# Around One Asparagine: A Nanobody on an MIP18 Family-Like Domain

Let's begin with a single asparagine. It sits in a loop of our target, and five residues of the starting binder reach for it. Around it are greasy side chains, a few acids and a lone arginine.

The target is an MIP18 family-like domain-containing protein from Patescibacteria group; the binder is a nanobody. Every structure and every outcome here comes from a structure prediction model, and nothing has been measured.

Target sequence: MAKINIKQIKEKLTEVLDPELNISIVDLGLIYETKQLKNYKISILMTLTSMGCPLISTIEQEIKNKLGELGIPENKIEVKLTFDPPWTMDMMSKRAKAMLGI

Starting nanobody: EVQLQASGGGLVQAGGSLRLSCAASGSNFKIFIMAWYRQSPGKERELVAKSIGRWTVYADSVKGRFTISNDAAKNTVDLQMNSLKPEDTAVYYCNARVGGPNTPFEDSRDVWGQGTQVTVSS

In silico complex, binder last:
């Protein structure tokens, strides 16, 4: 646990791909907040591009897999879903907008 | 290899409607984006409508008149064009951004269909 910092966690999250577009969830602007909590817990607050997306469990598992590569156990990772604020295309990085031609 | 086939163009009077269809065929591919572009003589090709996952983007000149829709089961994208104007006269091209099912978007490529002529008379 001592080797892990928030910067490493945020970098690792860039490797998690949205399963519809195969674009980083960070580049899509889906991560609202990343926090370390008590007892080395990691809390990730995220959204989806639509409220009806069936893929949240797939994305959550991939987040846990990627953070597991840093040595973080799954039981120390909490992924929370919110739609407040609602996601908008303006939340995407310049890189993602360029890839999508928007 | 992915191929796109566009259809549904033709001649229509102003105020009329047309529906364009674009079908994708091939094996072992994933479509990330489907889009319609158009090109009038002497002008650059311009975006008309783009379907990205669950959301859509439209050129300002067609908003409220055109609707893009896709059918993932048939690998088709349609463009419903209502309230057509003479300035909508163009060759319409369908475009898809495609890659392997598990490859990053960065490794995807554009595929273009043959154009279909839409002519709107006064």
């Amino acid at each position: 646990m001592a080797k892990i910092n928030i910067k490493q966690i945020k970098e690792k999250l860039t490797e998690v791909l949205d399963p519809e577009l195969n674009i980083s969830i960070v580049d899509l602007g889906l991560i609202y907040e990343t926090k370390q909590l008590k007892n080395y817990k990691i809390s990730i607050l995220m959204t989806l591009t639509s409220m009806g997306c069936p893929l949240i469990s797939t994305i959550e598992q991939e987040i846990k897999n990627k953070l597991g590569e840093l040595g973080i156990p799954e039981n120390k990772i909490e992924v929370k879903l919110t739609f407040d604020p609602p996601w908008t295309m303006d939340m995407m990085s310049k890189r993602a907008k360029a890839m999508l031609g928007i | 290899e992915v191929q796109l086939q566009a259809s549904g163009g033709g001649l229509v009077q102003a105020g009329g409607s047309l529906r364009l269809s674009c079908a994708a065929s091939g094996s072992n591919f994933k479509i990330f984006i489907m889009a319609w572009y158009r090109q009038s003589p002497g002008k650059e090709r311009e975006l008309v409508a783009k379907s990205i996952g669950r959301w859509t983007v439209y050129a300002d000149s067609v908003k409220g008149r055109f609707t893009i829709s896709n059918d993932a089961a048939k690998n088709t994208v349609d463009l419903q064009m209502n309230s057509l104007k003479p300035e909508d006269t163009a060759v319409y091209y369908c475009n898809a951004r495609v890659g392997g099912p598990n490859t990053p978007f960065e490794d995807s490529r554009d595929v273009w269909g043959q154009g279909t002529q839409v002519t709107v008379s006064s």

Residues are numbered sequentially along each chain. Our asparagine is the target's Asn22. The binder's Lys30 and Phe32 (CDR1) contact it with their side chains, while Pro101, Thr103 and Phe105 (CDR3) hydrogen-bond to it through their backbones. Elsewhere, the binder's Trp55 (CDR2) lies against the target's Trp87 and its neighbors, Arg54 (CDR2) pairs with Glu20, and Glu106 (CDR3) pairs with Arg95.

Each step changes the template, our best design so far. A mutation is kept only if the prediction improves.

## I33F

We start in CDR1, where the binder's Ile33 meets the target's Leu100. I33F is predicted to be harmful, so the template stays. Phe33 still packs against Leu100, so the listed contacts don't explain the loss; perhaps the larger ring fits less comfortably.

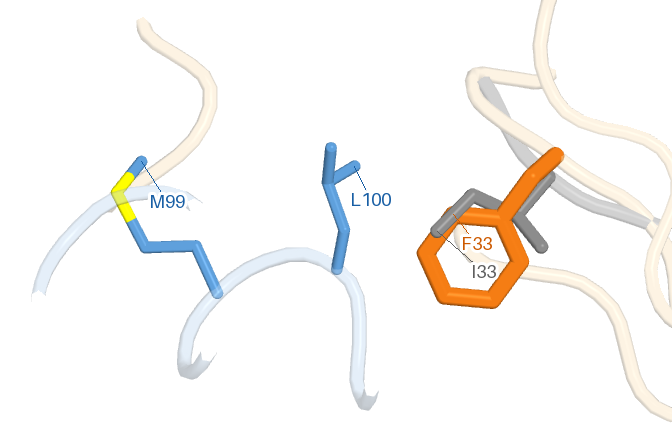
Close-up of I33F beside the target's Met99 and Leu100, with the old side chain in gray, the new one in orange and the target's residues in blue. Here and below, any dashes link polar atoms that lie close in one sampled model; the text goes by what most predictions agree on, which may be fewer bonds.

## I33R

Same position, different chemistry: a long, charged side chain. I33R is predicted to be severely harmful, and the template is unchanged. Ile33 had its nonpolar contact with Leu100; with Arg33, the model finds no placement it trusts. A likely reason is that a positive charge is poorly suited to a greasy neighbor.

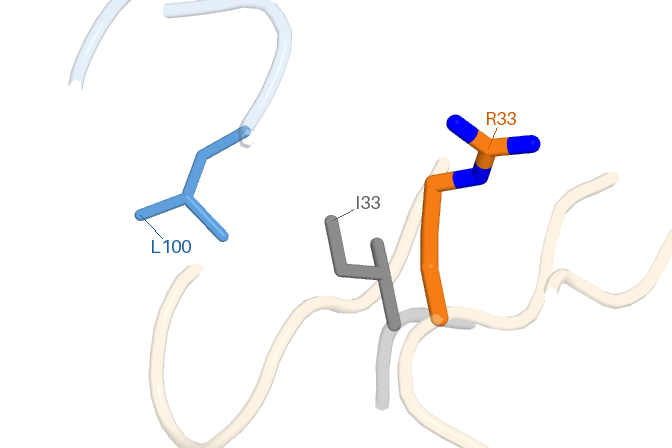
Close-up of I33R beside the target's Leu100.

## F32Q/P104N

Now two mutations at once, in CDR1 and CDR3. F32Q/P104N is predicted to be severely harmful, and we discard the pair. Phe32 packed on the target's Leu21 and Asn22; Gln32 instead hydrogen-bonds to the backbone of Leu21. Asn104 only grazes Leu17 and Asn22, much as Pro104 did. The binder's Lys30 also loses its hydrogen bond to Asn22. Losing the aromatic ring may matter, but the pairing prevents a firm verdict.

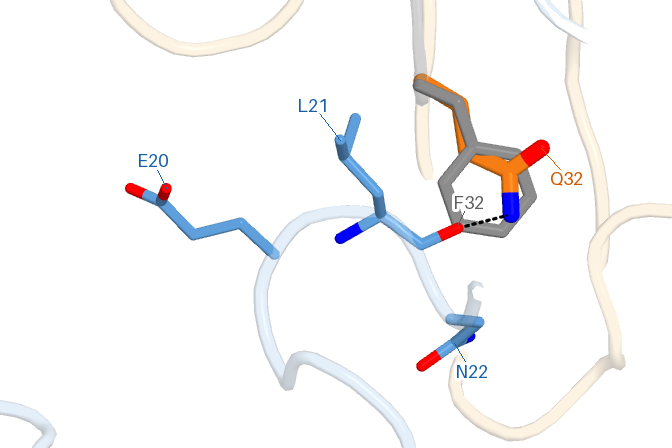
Close-up of F32Q beside the target's Glu20, Leu21 and Asn22.

## F32G/P104T

The same two positions change again. F32G/P104T is predicted to be severely harmful, so the template holds. The model no longer settles on a dependable pose. Glycine has no side chain to replace Phe32's packing on Leu21 and Asn22, which may contribute, though P104T shares the step.

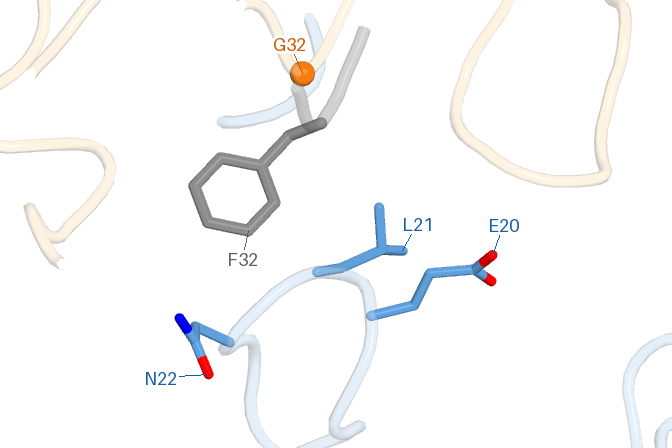
Close-up of F32G beside the target's Glu20, Leu21 and Asn22.

## I52T

In CDR2, the binder's Ile52 bridges the target's Leu21 and Leu100. What does a smaller, more polar residue do there? I52T is predicted to be harmful, and Ile52 remains. Thr52 keeps Leu21 but loses Leu100. There are gains nearby: the binder's Arg54 forms a salt bridge with Asp18, and Val57 packs on Ile102. They don't rescue the prediction, perhaps because threonine offers less nonpolar surface.

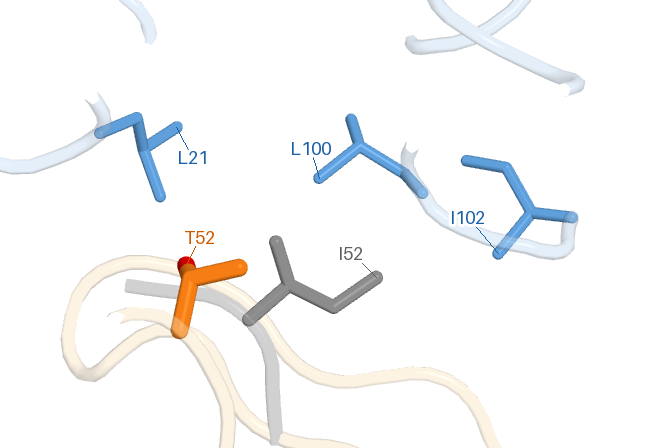
Close-up of I52T beside the target's Leu21, Leu100 and Ile102.

## F32Y

Back to position 32, this time alone and with the ring preserved. F32Y is predicted to be harmful, so Phe32 stays. Tyr32 still packs on Leu21 and Asn22, and even adds a hydrogen bond to Asn22. Yet Lys30 and the backbone of Pro101, both on the binder, lose theirs to that same asparagine. The added polar group seems to cost more than it brings.

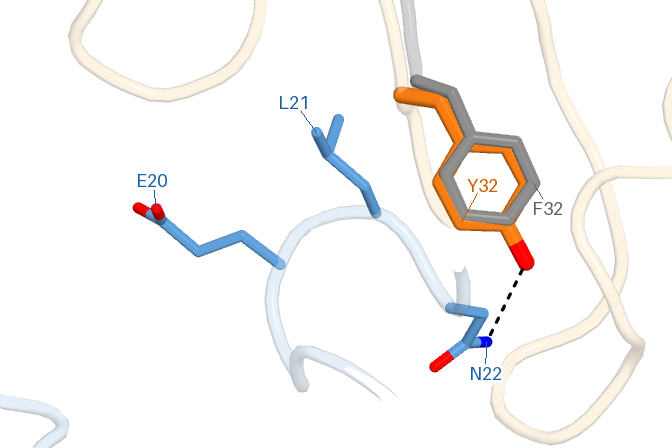
Close-up of F32Y beside the target's Glu20, Leu21 and Asn22.

## T56I

Next is a CDR2 residue at the margin, where the binder's Thr56 just brushes the target's Met89. T56I is predicted to be harmless: the result is about level, so the template carries on as it was. Ile56 makes no lasting contact with the target. With so little interaction before or after, a small effect is unsurprising.

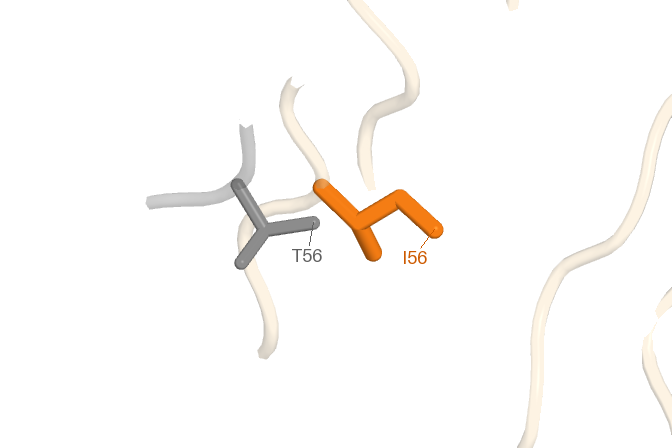
Close-up of T56I, with no target residue near enough to be drawn.

## F105M

In CDR3, the binder's Phe105 packs on the target's Ile23, Met99 and Leu100, while its backbone pairs with that of Asn22. F105M is predicted to be harmful, and Phe105 is retained. Met105 keeps the backbone pairing, Ile23 and Met99, and picks up Leu21, but loses Leu100. Also on the binder, Arg97 gains a hydrogen bond to the backbone of Met99, while Glu106 stops packing on Met99. Methionine is nonpolar too, so the missing aromatic ring may be what counts.

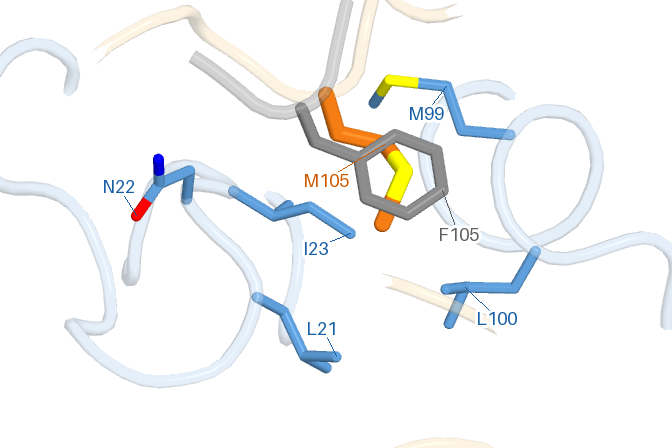
Close-up of F105M beside the target's Leu21, Asn22, Ile23, Met99 and Leu100.

## F105T

Suppose we shrink that side chain and make it more polar. F105T is predicted to be severely harmful, and the template stands. Phe105's contacts give way to a pose too uncertain to interpret. Threonine is probably too small to fill the phenylalanine's place among Ile23, Met99 and Leu100.

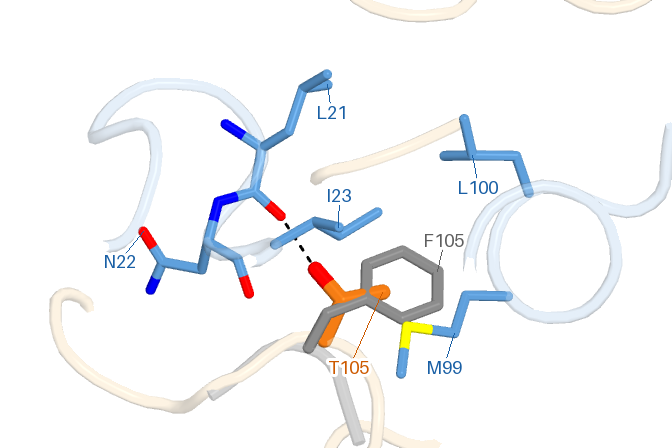
Close-up of F105T beside the target's Leu21, Asn22, Ile23, Met99 and Leu100.

## K50F/N102G

This step joins CDR2 to CDR3. K50F/N102G is predicted to be severely harmful, and neither mutation is kept. In the template, the side chain of the binder's Lys50 hydrogen-bonds to the backbone of the target's Leu100 and Gly101, while Asn102 merely grazes Asn22. The double mutant has no reliable pose. Phenylalanine's side chain cannot form Lys50's hydrogen bonds, a plausible part of the loss, but N102G was never tested separately.

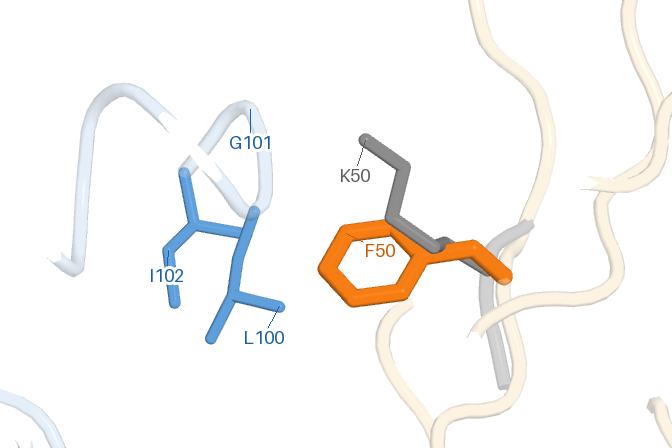
Close-up of K50F, laid onto the earlier design's pose, beside the target's Leu100, Gly101 and Ile102.

## F105K

Position 105 returns, now with a positive charge. F105K is predicted to be severely harmful, so Phe105 survives again. The model cannot place Lys105 convincingly. Swapping an aromatic ring for a charged chain probably suits the nonpolar trio of Ile23, Met99 and Leu100 badly.

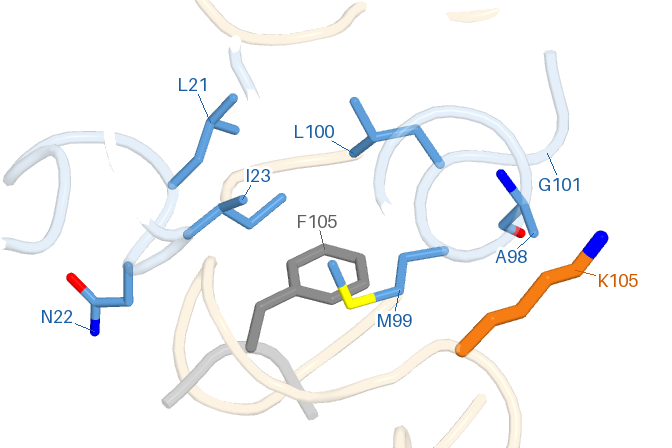
Close-up of F105K, laid onto the earlier design's pose, beside the target's Leu21, Asn22, Ile23, Ala98, Met99, Leu100 and Gly101.

## P104R

Position 104 in CDR3 now changes by itself. P104R is predicted to be helpful, and Arg104 joins the template. Pro104 only skimmed the target's Leu17 and Asn22; Arg104 packs properly on Leu17. It also comes near the target's Arg95, a like charge that should be unfavorable. The longer side chain's added contact seems to outweigh that.

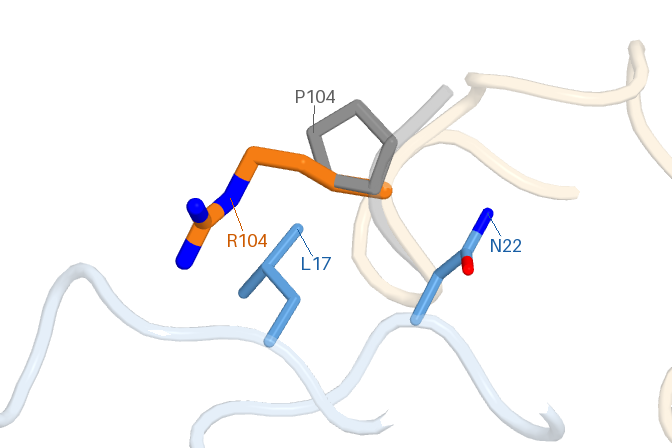
Close-up of P104R beside the target's Leu17 and Asn22.

## G53L

With Arg104 in place, we turn to Gly53 in CDR2. G53L is predicted to be helpful, and the template takes it on. Gly53 scarcely met the target's Leu21; Leu53 packs on both Glu20 and Leu21. Around it, the binder's Lys30 gains a hydrogen bond to the backbone of Glu20 and Arg54 gains one to Thr49, while Ile52 gives up Leu21. The simplest reading is that a nonpolar side chain now covers surface that glycine left open.

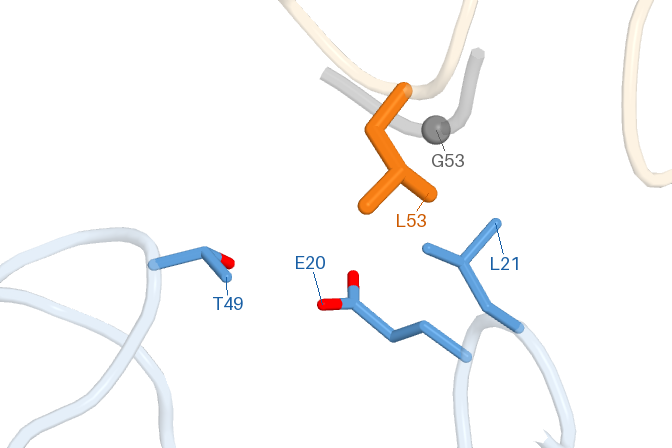
Close-up of G53L beside the target's Glu20, Leu21 and Thr49.

## T103W/R104K

Two neighbors in CDR3 change together. T103W/R104K is predicted to be severely harmful, so Thr103 and Arg104 remain. Thr103 had a backbone hydrogen bond to Asn22, and Arg104 its packing on Leu17; now no pose is trustworthy. Tryptophan's bulk might disturb the loop, but we cannot separate its effect from that of lysine.

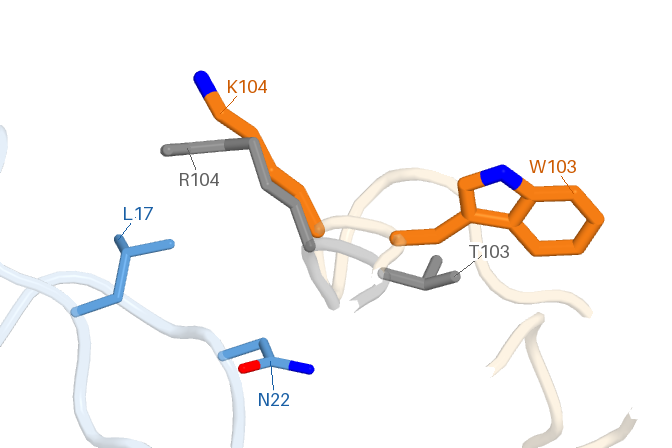
Close-up of T103W/R104K beside the target's Leu17 and Asn22.

## V57M/D107Y

Another pair, from CDR2 and CDR3. V57M/D107Y is predicted to be helpful, and both mutations enter the template. In the current template, Val57 only lightly touches the target's Met89 and Ile102; Met57 packs on Ile102. Position 107 has no steady contact with the target before or after. Methionine's longer nonpolar chain offers a visible reason, but the step doesn't isolate it, and Tyr107 may also contribute.

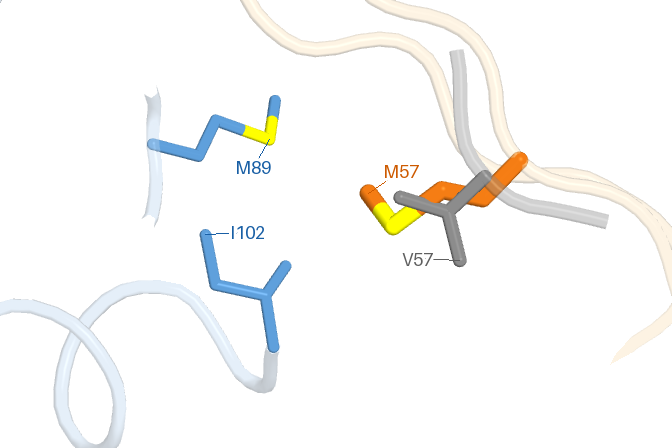
Close-up of V57M beside the target's Met89 and Ile102.

## F32T/L53E

Finally, CDR1 and CDR2 change together. F32T/L53E is predicted to be severely harmful, and the template keeps Phe32 and Leu53. Thr32 retains Leu21 but loses Asn22. Glu53 still packs on Glu20 and Leu21, yet sits near the like charges of Asp18 and Glu20. The binder's Lys30 loses its hydrogen bond to Asn22. Charge repulsion is a reasonable suspect, alongside the lost ring.

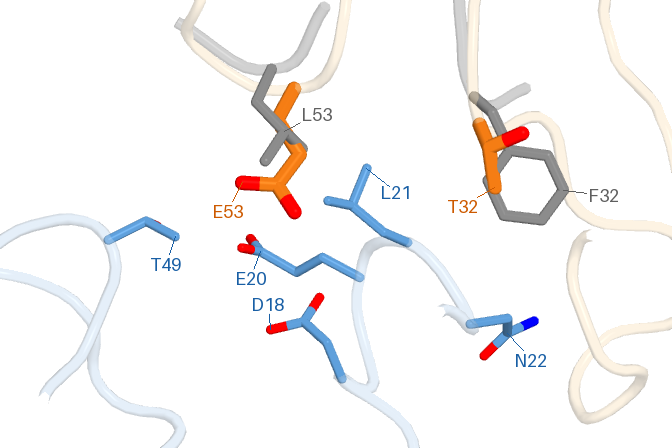
Close-up of F32T/L53E beside the target's Asp18, Glu20, Leu21, Asn22 and Thr49.

## Where the template ends up

The best design carries P104R, G53L and V57M/D107Y. Together, these mutations are predicted to be greatly helpful relative to the start.

Final nanobody: EVQLQASGGGLVQAGGSLRLSCAASGSNFKIFIMAWYRQSPGKERELVAKSILRWTMYADSVKGRFTISNDAAKNTVDLQMNSLKPEDTAVYYCNARVGGPNTRFEYSRDVWGQGTQVTVSS

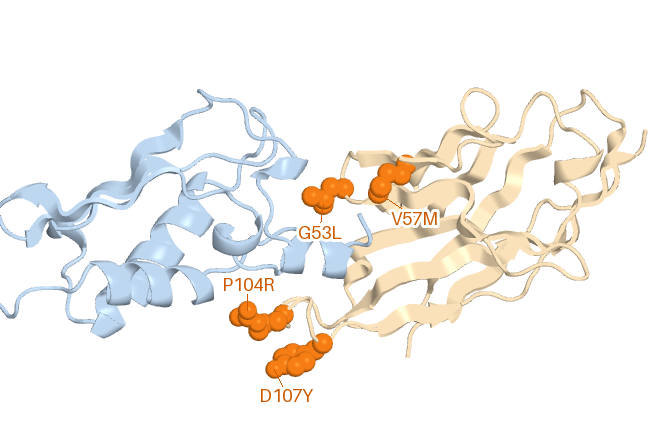
The whole final complex, with the target in pale blue, the binder in pale orange, and the side chains that differ from the start as orange spheres.

## What this target wants from a binder

The predictions favor an aromatic, nonpolar core. Phenylalanine does best at 105, against Ile23, Met99 and Leu100: methionine is worse, and threonine and lysine far worse. Phenylalanine is also favored at 32, against Leu21 and Asn22; tyrosine alone is worse, while the glutamine, glycine and threonine variants each came with a second mutation. Isoleucine is preferred at both 33 and 52, near Leu100.

Around that core, reach helps. Arginine at 104 covers Leu17, and leucine at 53 covers Glu20 and Leu21. Methionine at 57 looks useful against Ile102, though its gain is shared with Tyr107. Lysine at 50 suits the exposed backbone of Leu100 and Gly101, but its only replacement was tested in a pair.

The predictions advise against positive charge at 33 or 105, and caution against negative charge at 53, near Asp18 and Glu20. They also favor protecting the hydrogen bonds around Asn22: a new one, as F32Y shows, may not make up for those it displaces.